A nanobody against a bacterial DUF6922 protein

The nanobody covers a mostly helical surface of a DUF6922 domain-containing protein from the bacterial candidate phyla. Isoleucine, leucine and aromatic side chains lie there alongside several glutamates and a lysine. All structures and effects described here come from computation, and none has been measured in an experiment.

Target sequence: MSPLTPQSVKAVLWSYDLNTIEVQKDKKILISQVLNFGSEEAIKWLFKQYSFEVVEQIANTIPLFQWNKKSLSLWKIILSINPKNRIT

Starting nanobody: EVQLVESGGGLVQPGGSLTLSCAASGSDDIIFKMAWYRQAPGKKRELVAGISGEGRTTYMDSVKGRFTISRDNAKNSVYLQMNSLRAEDTAVYYCTADVFLFEYMKVYQYWGQGTLVTVSS

A model of the two together, with the target as the first chain:
């Protein structure tokens, strides 16, 4: 992860090896962690890295059980998403 | 904190056309939806058309096929092209913006002052 990057973004990646995280490759990890746990600064950074459409598309693929409930309440309104349960 | 300025209203004959414009200013926050509402004298305010940040549109039934909403994200502007205008389209038209405010982690809806559209012979 080259010249990333706010400490607030790194702070939500506690279970990941930062040396292996790449912005274009690991969109789902970054979007999931920042939307669920990110501060103002981390969320601003996220929307500088990805378009609104990409964030919405990826967010809609995150299983319902992975969402923080308060975070999901907010992002359902903003992103117009309806996450599914993991059972298919 | 967000200011919305509508323009383009005026007097037009039935069957005519008009383009409304609205520019949002004063914020670095995410404007994730913009919309047009209208209110005729003695009537309830109603949603006319909406557009999301990725361009998904919605319209009230009575304007489908006649009105087109569009957005220029670079200018934070929304437009309403109104064709085949009818007397019942006479109203004050209001621009709105739904904004995610980073500082508060909340959604707010902002309203413009309105622009009058009169459809009359």
């Amino acid at each position: 992860m080259s010249p990333l990057t706010p400490q607030s973004v790194k702070a939500v990646l506690w279970s990941y090896d930062l040396n292996t995280i790449e912005v274009q490759k690991d969109k789902k990890i970054l979007i999931s962690q920042v939307l669920n746990f990110g501060s103002e600064e981390a969320i601003k950074w996220l929307f500088k890295q990805y378009s609104f459409e990409v964030v919405e598309q990826i967010a809609n693929t995150i299983p319902l059980f992975q969402w923080n409930k308060k975070s999901l309440s907010l992002w359902k309104i903003i992103l117009s998403i309806n996450p599914k349960n993991r059972i298919t | 904190e967000v200011q919305l300025v509508e323009s383009g209203g005026g007097l037009v004959q039935p069957g005519g056309s008009l383009t409304l414009s609205c520019a949002a200013s004063g914020s670095d926050d995410i404007i994730f939806k913009m919309a047009w509402y209208r209110q005729a004298p003695g009537k309830k305010r109603e949603l006319v058309a909406g557009i999301s940040g990725e361009g998904r549109t919605t319209y009230m039934d009575s304007v489908k096929g006649r009105f087109t909403i569009s957005r220029d994200n670079a200018k934070n502007s929304v437009y309403l092209q109104m064709n085949s205008l009818r007397a019942e389209d006479t109203a004050v038209y209001y621009c709105t913006a739904d904004v995610f405010l980073f500082e508060y982690m909340k959604v707010y809806q902002y309203w413009g002052q309105g622009t009058l559209v009169t459809v009359s012979s």

Residues are numbered sequentially along each chain, without an antibody scheme. At the outset, Ile30 and Phe32 of the binder's CDR1 together cover the target's Phe47, Phe52, Ile77 and Ile78. In CDR2, Glu54 and Arg56 face target Glu56. CDR3 sets Phe100, Phe102, Met105 and Val107 against helical residues around target Ile43 and Ile78. Each step is compared with the parent sequence, the best design up to that point.

The first replacement, E103S, leaves predicted affinity about the same. Binder Glu103 only grazes target Glu40, as does serine, so any repulsion between the two acids is probably minor. The parent sequence is retained.

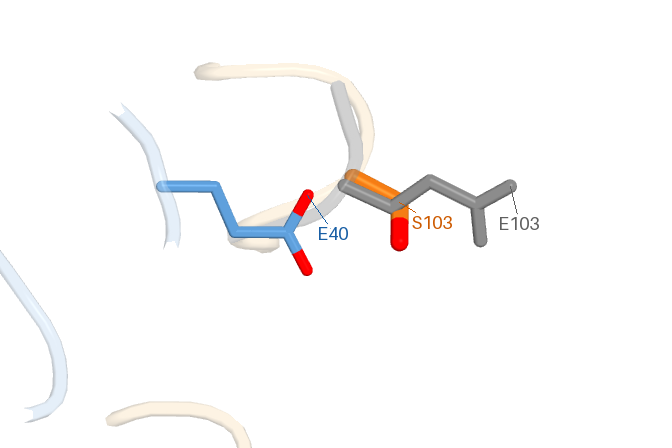
E103S is shown beside target Glu40, with the old side chain in gray, the new one in orange and the target in blue. Only one of the repeated predictions is pictured each time, with dashes for its possible hydrogen bonds; a bond that most other predictions lack is treated as absent in the text.

G53K is expected to enhance affinity. Binder Gly53 has no lasting contact with the target, whereas lysine lies against target Phe52, and the neighboring binder Glu54 now reaches that ring too. The methylene groups of lysine probably supply nonpolar surface that glycine lacks. Lys53 is carried forward.

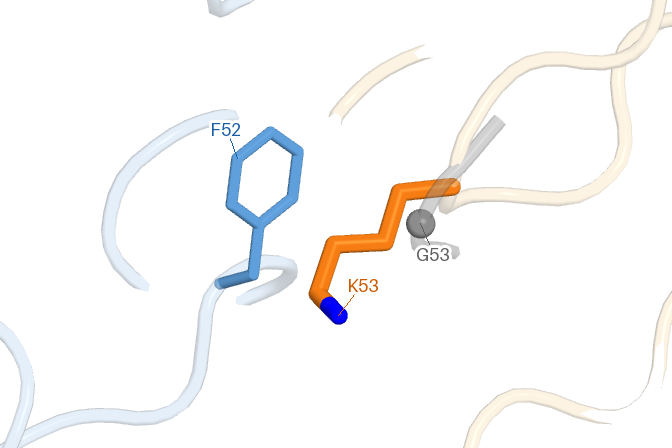
G53K is shown with target Phe52.

F32I with E54D gives a far poorer predicted binder. In the parent sequence, Phe32 meets target Phe52, Ile77 and Ile78, while Glu54 touches target Phe52 and hydrogen-bonds to the backbone of target Glu53, despite the negative charges nearby. Both replacements shorten the side chain, but the variant cannot be placed reliably, so its contacts offer no explanation and neither edit can be singled out.

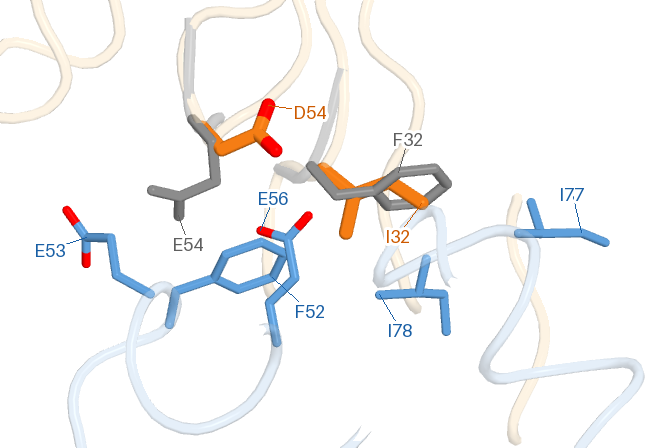
F32I and E54D are overlaid on the parent's pose near target Phe52, Glu53, Glu56, Ile77 and Ile78.

E103S, now in the presence of Lys53, again makes little difference to predicted affinity. Either side chain merely brushes target Glu40, and the binder keeps Glu103.

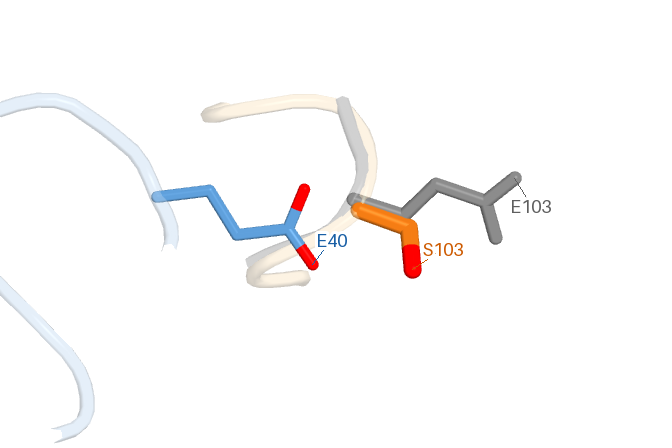
E103S is shown next to target Glu40.

With R56Y and F102H together, predicted affinity decreases sharply. Binder Arg56 forms a salt bridge to target Glu56 and a hydrogen bond to target Ser80, and binder Phe102 rests on the target's Glu40, Ile43 and Lys44. Tyrosine lacks the positive charge and histidine is more polar than phenylalanine, so either could be responsible. No dependable model of the complex emerges, and the pair is dropped.

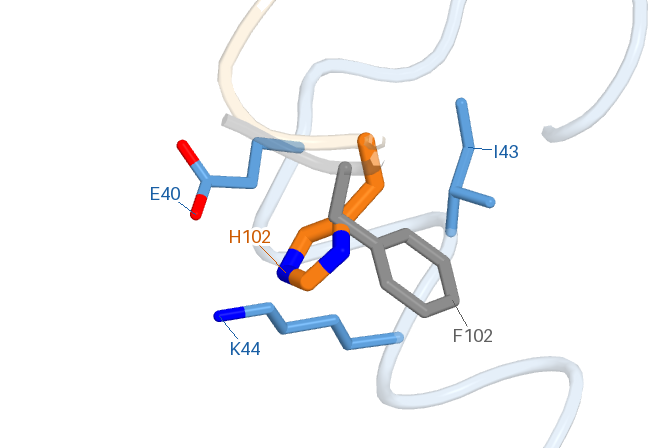
F102H is overlaid on the parent's pose beside target Glu40, Ile43 and Lys44.

Y104G yields a better predicted binder. Tyr104 makes no persistent contact, but the glycine backbone hydrogen-bonds to target Glu40. Nearby, binder Phe100 gains target Ile43, and binder Phe102 exchanges target Glu40 for Phe47. Glycine allows backbone angles that other residues disfavor, which may let CDR3 settle with both rings on more hydrophobic surface. Gly104 joins the parent sequence.

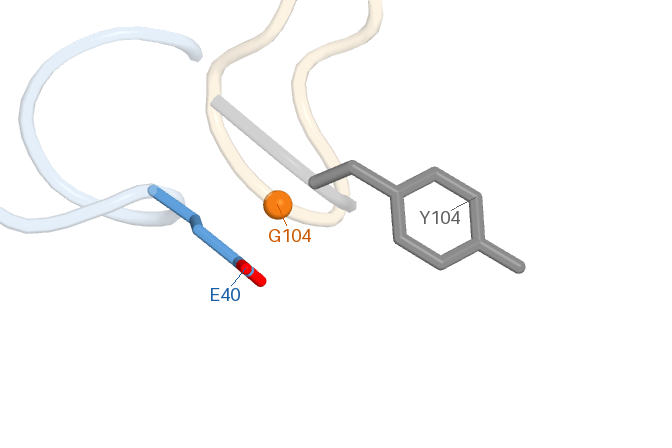
Y104G is shown with target Glu40.

F32L with K53W is expected to reduce affinity greatly. Leucine keeps target Phe52 and Ile78 but loses Ile77, while tryptophan lies on Phe52 as lysine does. Binder Phe100 and Val107 lose target Ile43 and Ile78, respectively. A new salt bridge from binder Asp28 to target Lys44 and a contact from binder Met105 to target Leu74 apparently fail to compensate. The loss cannot be divided between the replacements, and neither is kept.

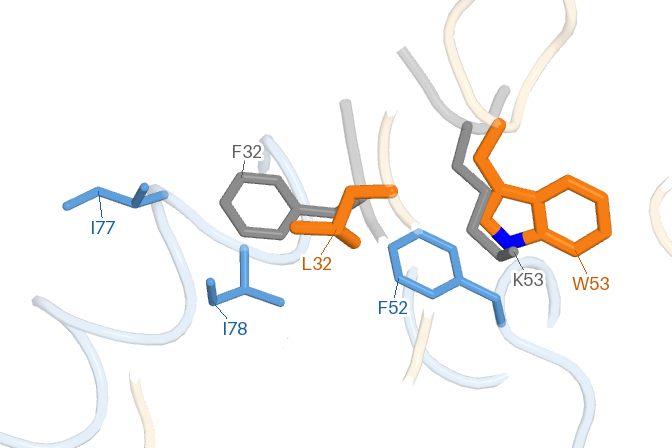
F32L and K53W are shown with target Phe52, Ile77 and Ile78.

Combining K53L and F100L makes a much poorer predicted binder. Leu53 still touches target Phe52. Leu100 retains target Leu74, Trp75 and Ile78 but no longer extends to Ile43. The hydrogen bond from binder Gly104 disappears, binder Phe102 returns from target Phe47 to Glu40, and binder Met105 trades target Glu40 for Leu74. The CDR3 arrangement may therefore depend on the ring at 100, although K53L could share the blame.

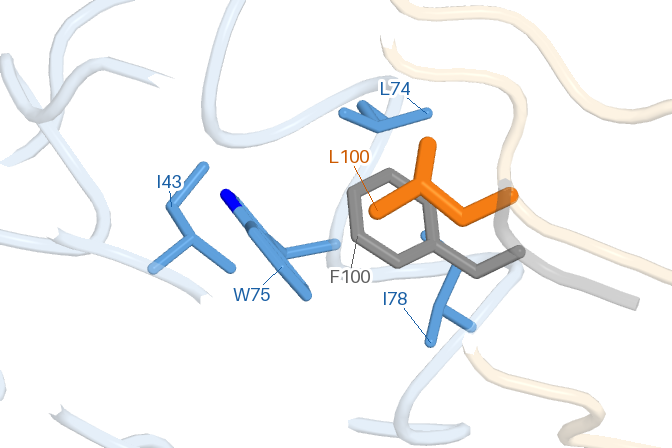
F100L is shown among target Ile43, Leu74, Trp75 and Ile78.

F32Y alone leaves predicted affinity essentially unchanged. Tyrosine gives up target Phe52 but holds Ile77 and Ile78, suggesting that either ring can serve here. The parent sequence keeps Phe32.

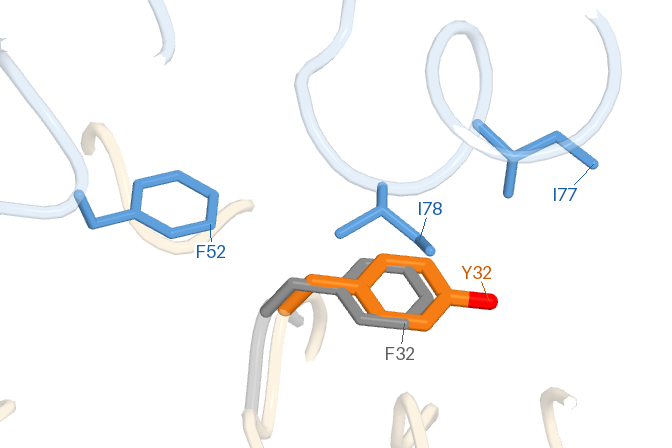
F32Y is shown with target Phe52, Ile77 and Ile78.

With M105H, predicted affinity decreases markedly. Methionine lies along target Glu40 and Ile43. Histidine keeps Ile43 but turns to a target loop, touching Ser39 and hydrogen-bonding to the backbone of Gly38. Binder Gly104 loses its bond to target Glu40, and binder Phe102 again moves from target Phe47 to Glu40. The polar ring seems to gain its hydrogen bond at the expense of the wider CDR3 fit, and it is not retained.

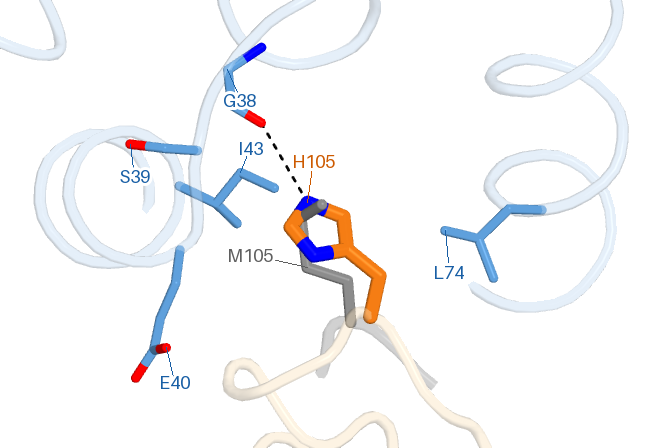
M105H is shown with target Gly38, Ser39, Glu40, Ile43 and Leu74.

I30Y is expected to reduce affinity substantially. Isoleucine fits against target Phe47 and Phe52, whereas tyrosine meets Phe52 and Ile78. Binder Phe102 gains target Phe52, but binder Phe32 and Lys53 both lose it, and binder Phe100 loses target Leu74. The larger side chain probably crowds its neighbors out of place. Ile30 stays.

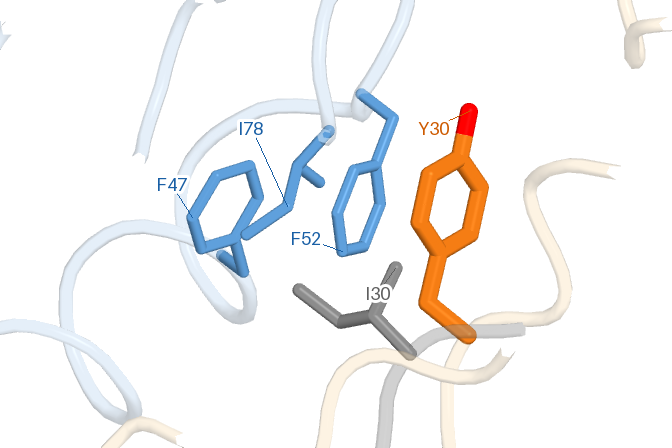
I30Y is shown with target Phe47, Phe52 and Ile78.

When E54L and M105L are made together, predicted affinity increases. In this parent sequence, Glu54 sits near the like charge of target Glu56. Leucine removes that opposition and fits against the target's Phe52, Glu53 and Glu56. Leu105 preserves the contacts of methionine with target Glu40 and Ile43. The contacts point toward position 54, but the step does not separate the two effects. Both replacements are carried forward.

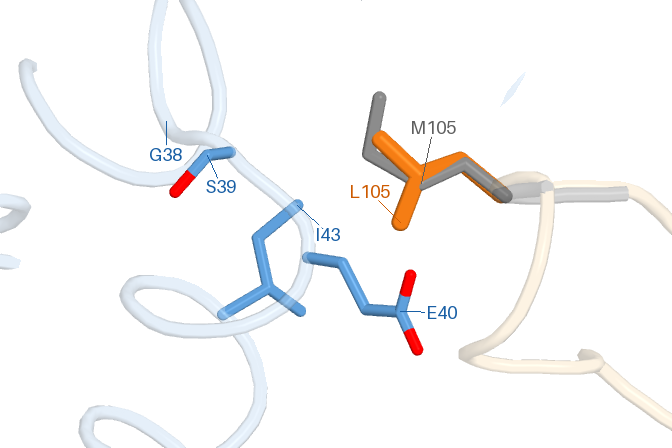
M105L is shown with target Gly38, Ser39, Glu40 and Ile43.

F32I on its own gives a poorer predicted binder. Isoleucine maintains target Phe52 and Ile78 but falls short of Ile77, and binder Phe100 loses target Leu74. Since tyrosine keeps Ile77 and is tolerated, the reach of an aromatic ring appears to matter. Phe32 remains.

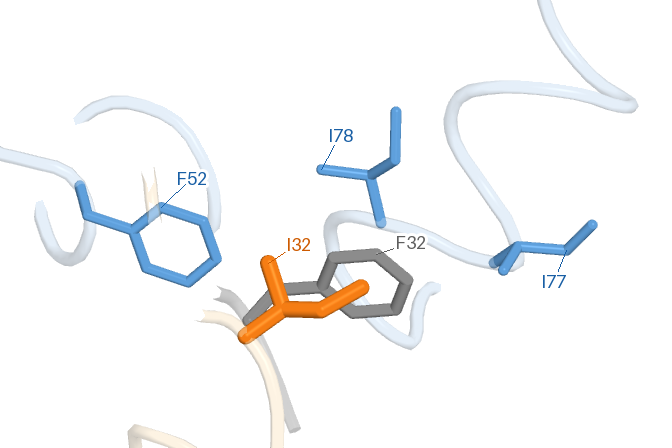
F32I is shown with target Phe52, Ile77 and Ile78.

F32Y with L54I has no appreciable effect on predicted affinity. Tyr32 here meets target Phe52, Ile77 and Ile78 just as phenylalanine does, and Ile54 reproduces the contacts of leucine with target Phe52, Glu53 and Glu56. The parent sequence stands.

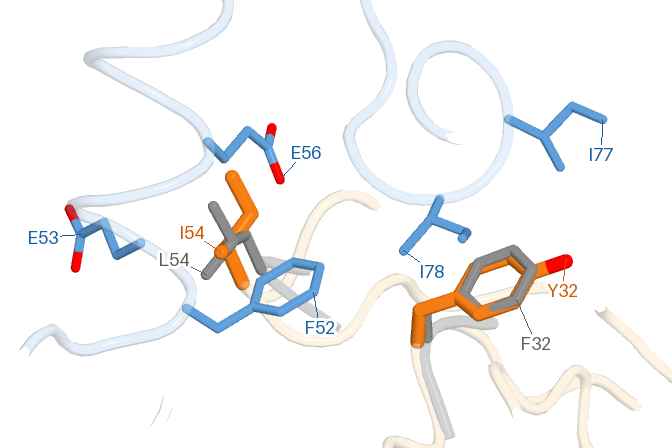
F32Y and L54I are shown with target Phe52, Glu53, Glu56, Ile77 and Ile78.

F32Y with T58N is predicted to bind about as well as the parent sequence. Tyr32 holds target Ile77 and Ile78 while releasing Phe52, and neither threonine nor asparagine at binder position 58 engages the target consistently. Neither replacement is adopted.

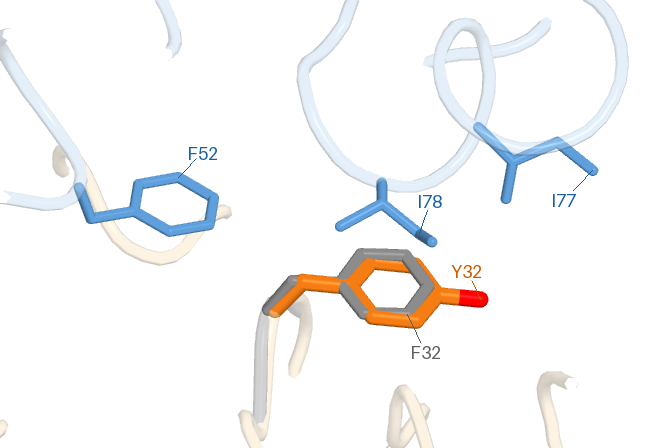
F32Y is shown beside target Phe52, Ile77 and Ile78.

L54M is expected to leave affinity much as it is. Methionine keeps target Phe52 and Glu53 and loses Glu56, which suggests that touching this glutamate adds little. Leu54 is retained.

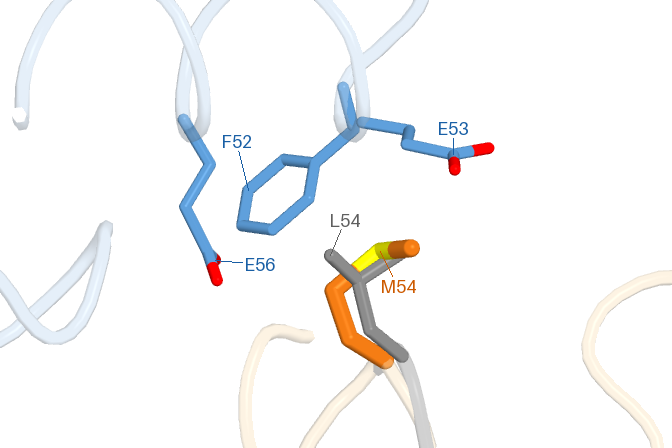
L54M is shown with target Phe52, Glu53 and Glu56.

The best design of the series carries G53K, E54L, Y104G and M105L. It is a far better predicted binder than the starting nanobody, and its interface is modelled with confidence.

Final sequence: EVQLVESGGGLVQPGGSLTLSCAASGSDDIIFKMAWYRQAPGKKRELVAGISKLGRTTYMDSVKGRFTISRDNAKNSVYLQMNSLRAEDTAVYYCTADVFLFEGLKVYQYWGQGTLVTVSS

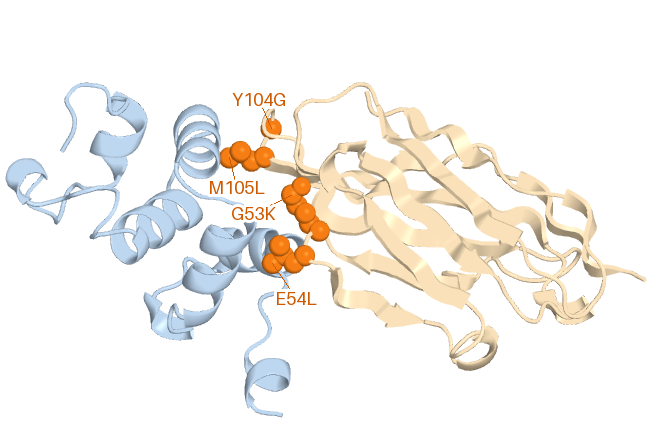
The whole final complex is shown with the target in pale blue, the binder in pale orange and the side chains that differ from the start as orange spheres.

The predictions favor a binder that covers the target's Ile43, Phe47, Phe52, Leu74, Trp75, Ile77 and Ile78 with closely fitted nonpolar side chains. In CDR1 they prefer isoleucine to tyrosine at 30, and phenylalanine or tyrosine at 32. In CDR2 they favor lysine over glycine at 53, against target Phe52, and accept leucine, isoleucine or methionine at 54, beside the target's glutamates. In CDR3 they favor glycine at 104, whose backbone bonds to target Glu40, and leucine or methionine at 105. Binder Arg56, with its salt bridge, and the rings of Phe100 and Phe102 appear worth keeping, although each is replaced only as part of a pair. Binder Val107 adds an untested contact with target Ile78, while binder positions 58 and 103 seem indifferent to the replacements tried. The features to avoid are a bulky ring at 30, a shorter aliphatic residue at 32, histidine at 105 and, probably, a negative charge at 54.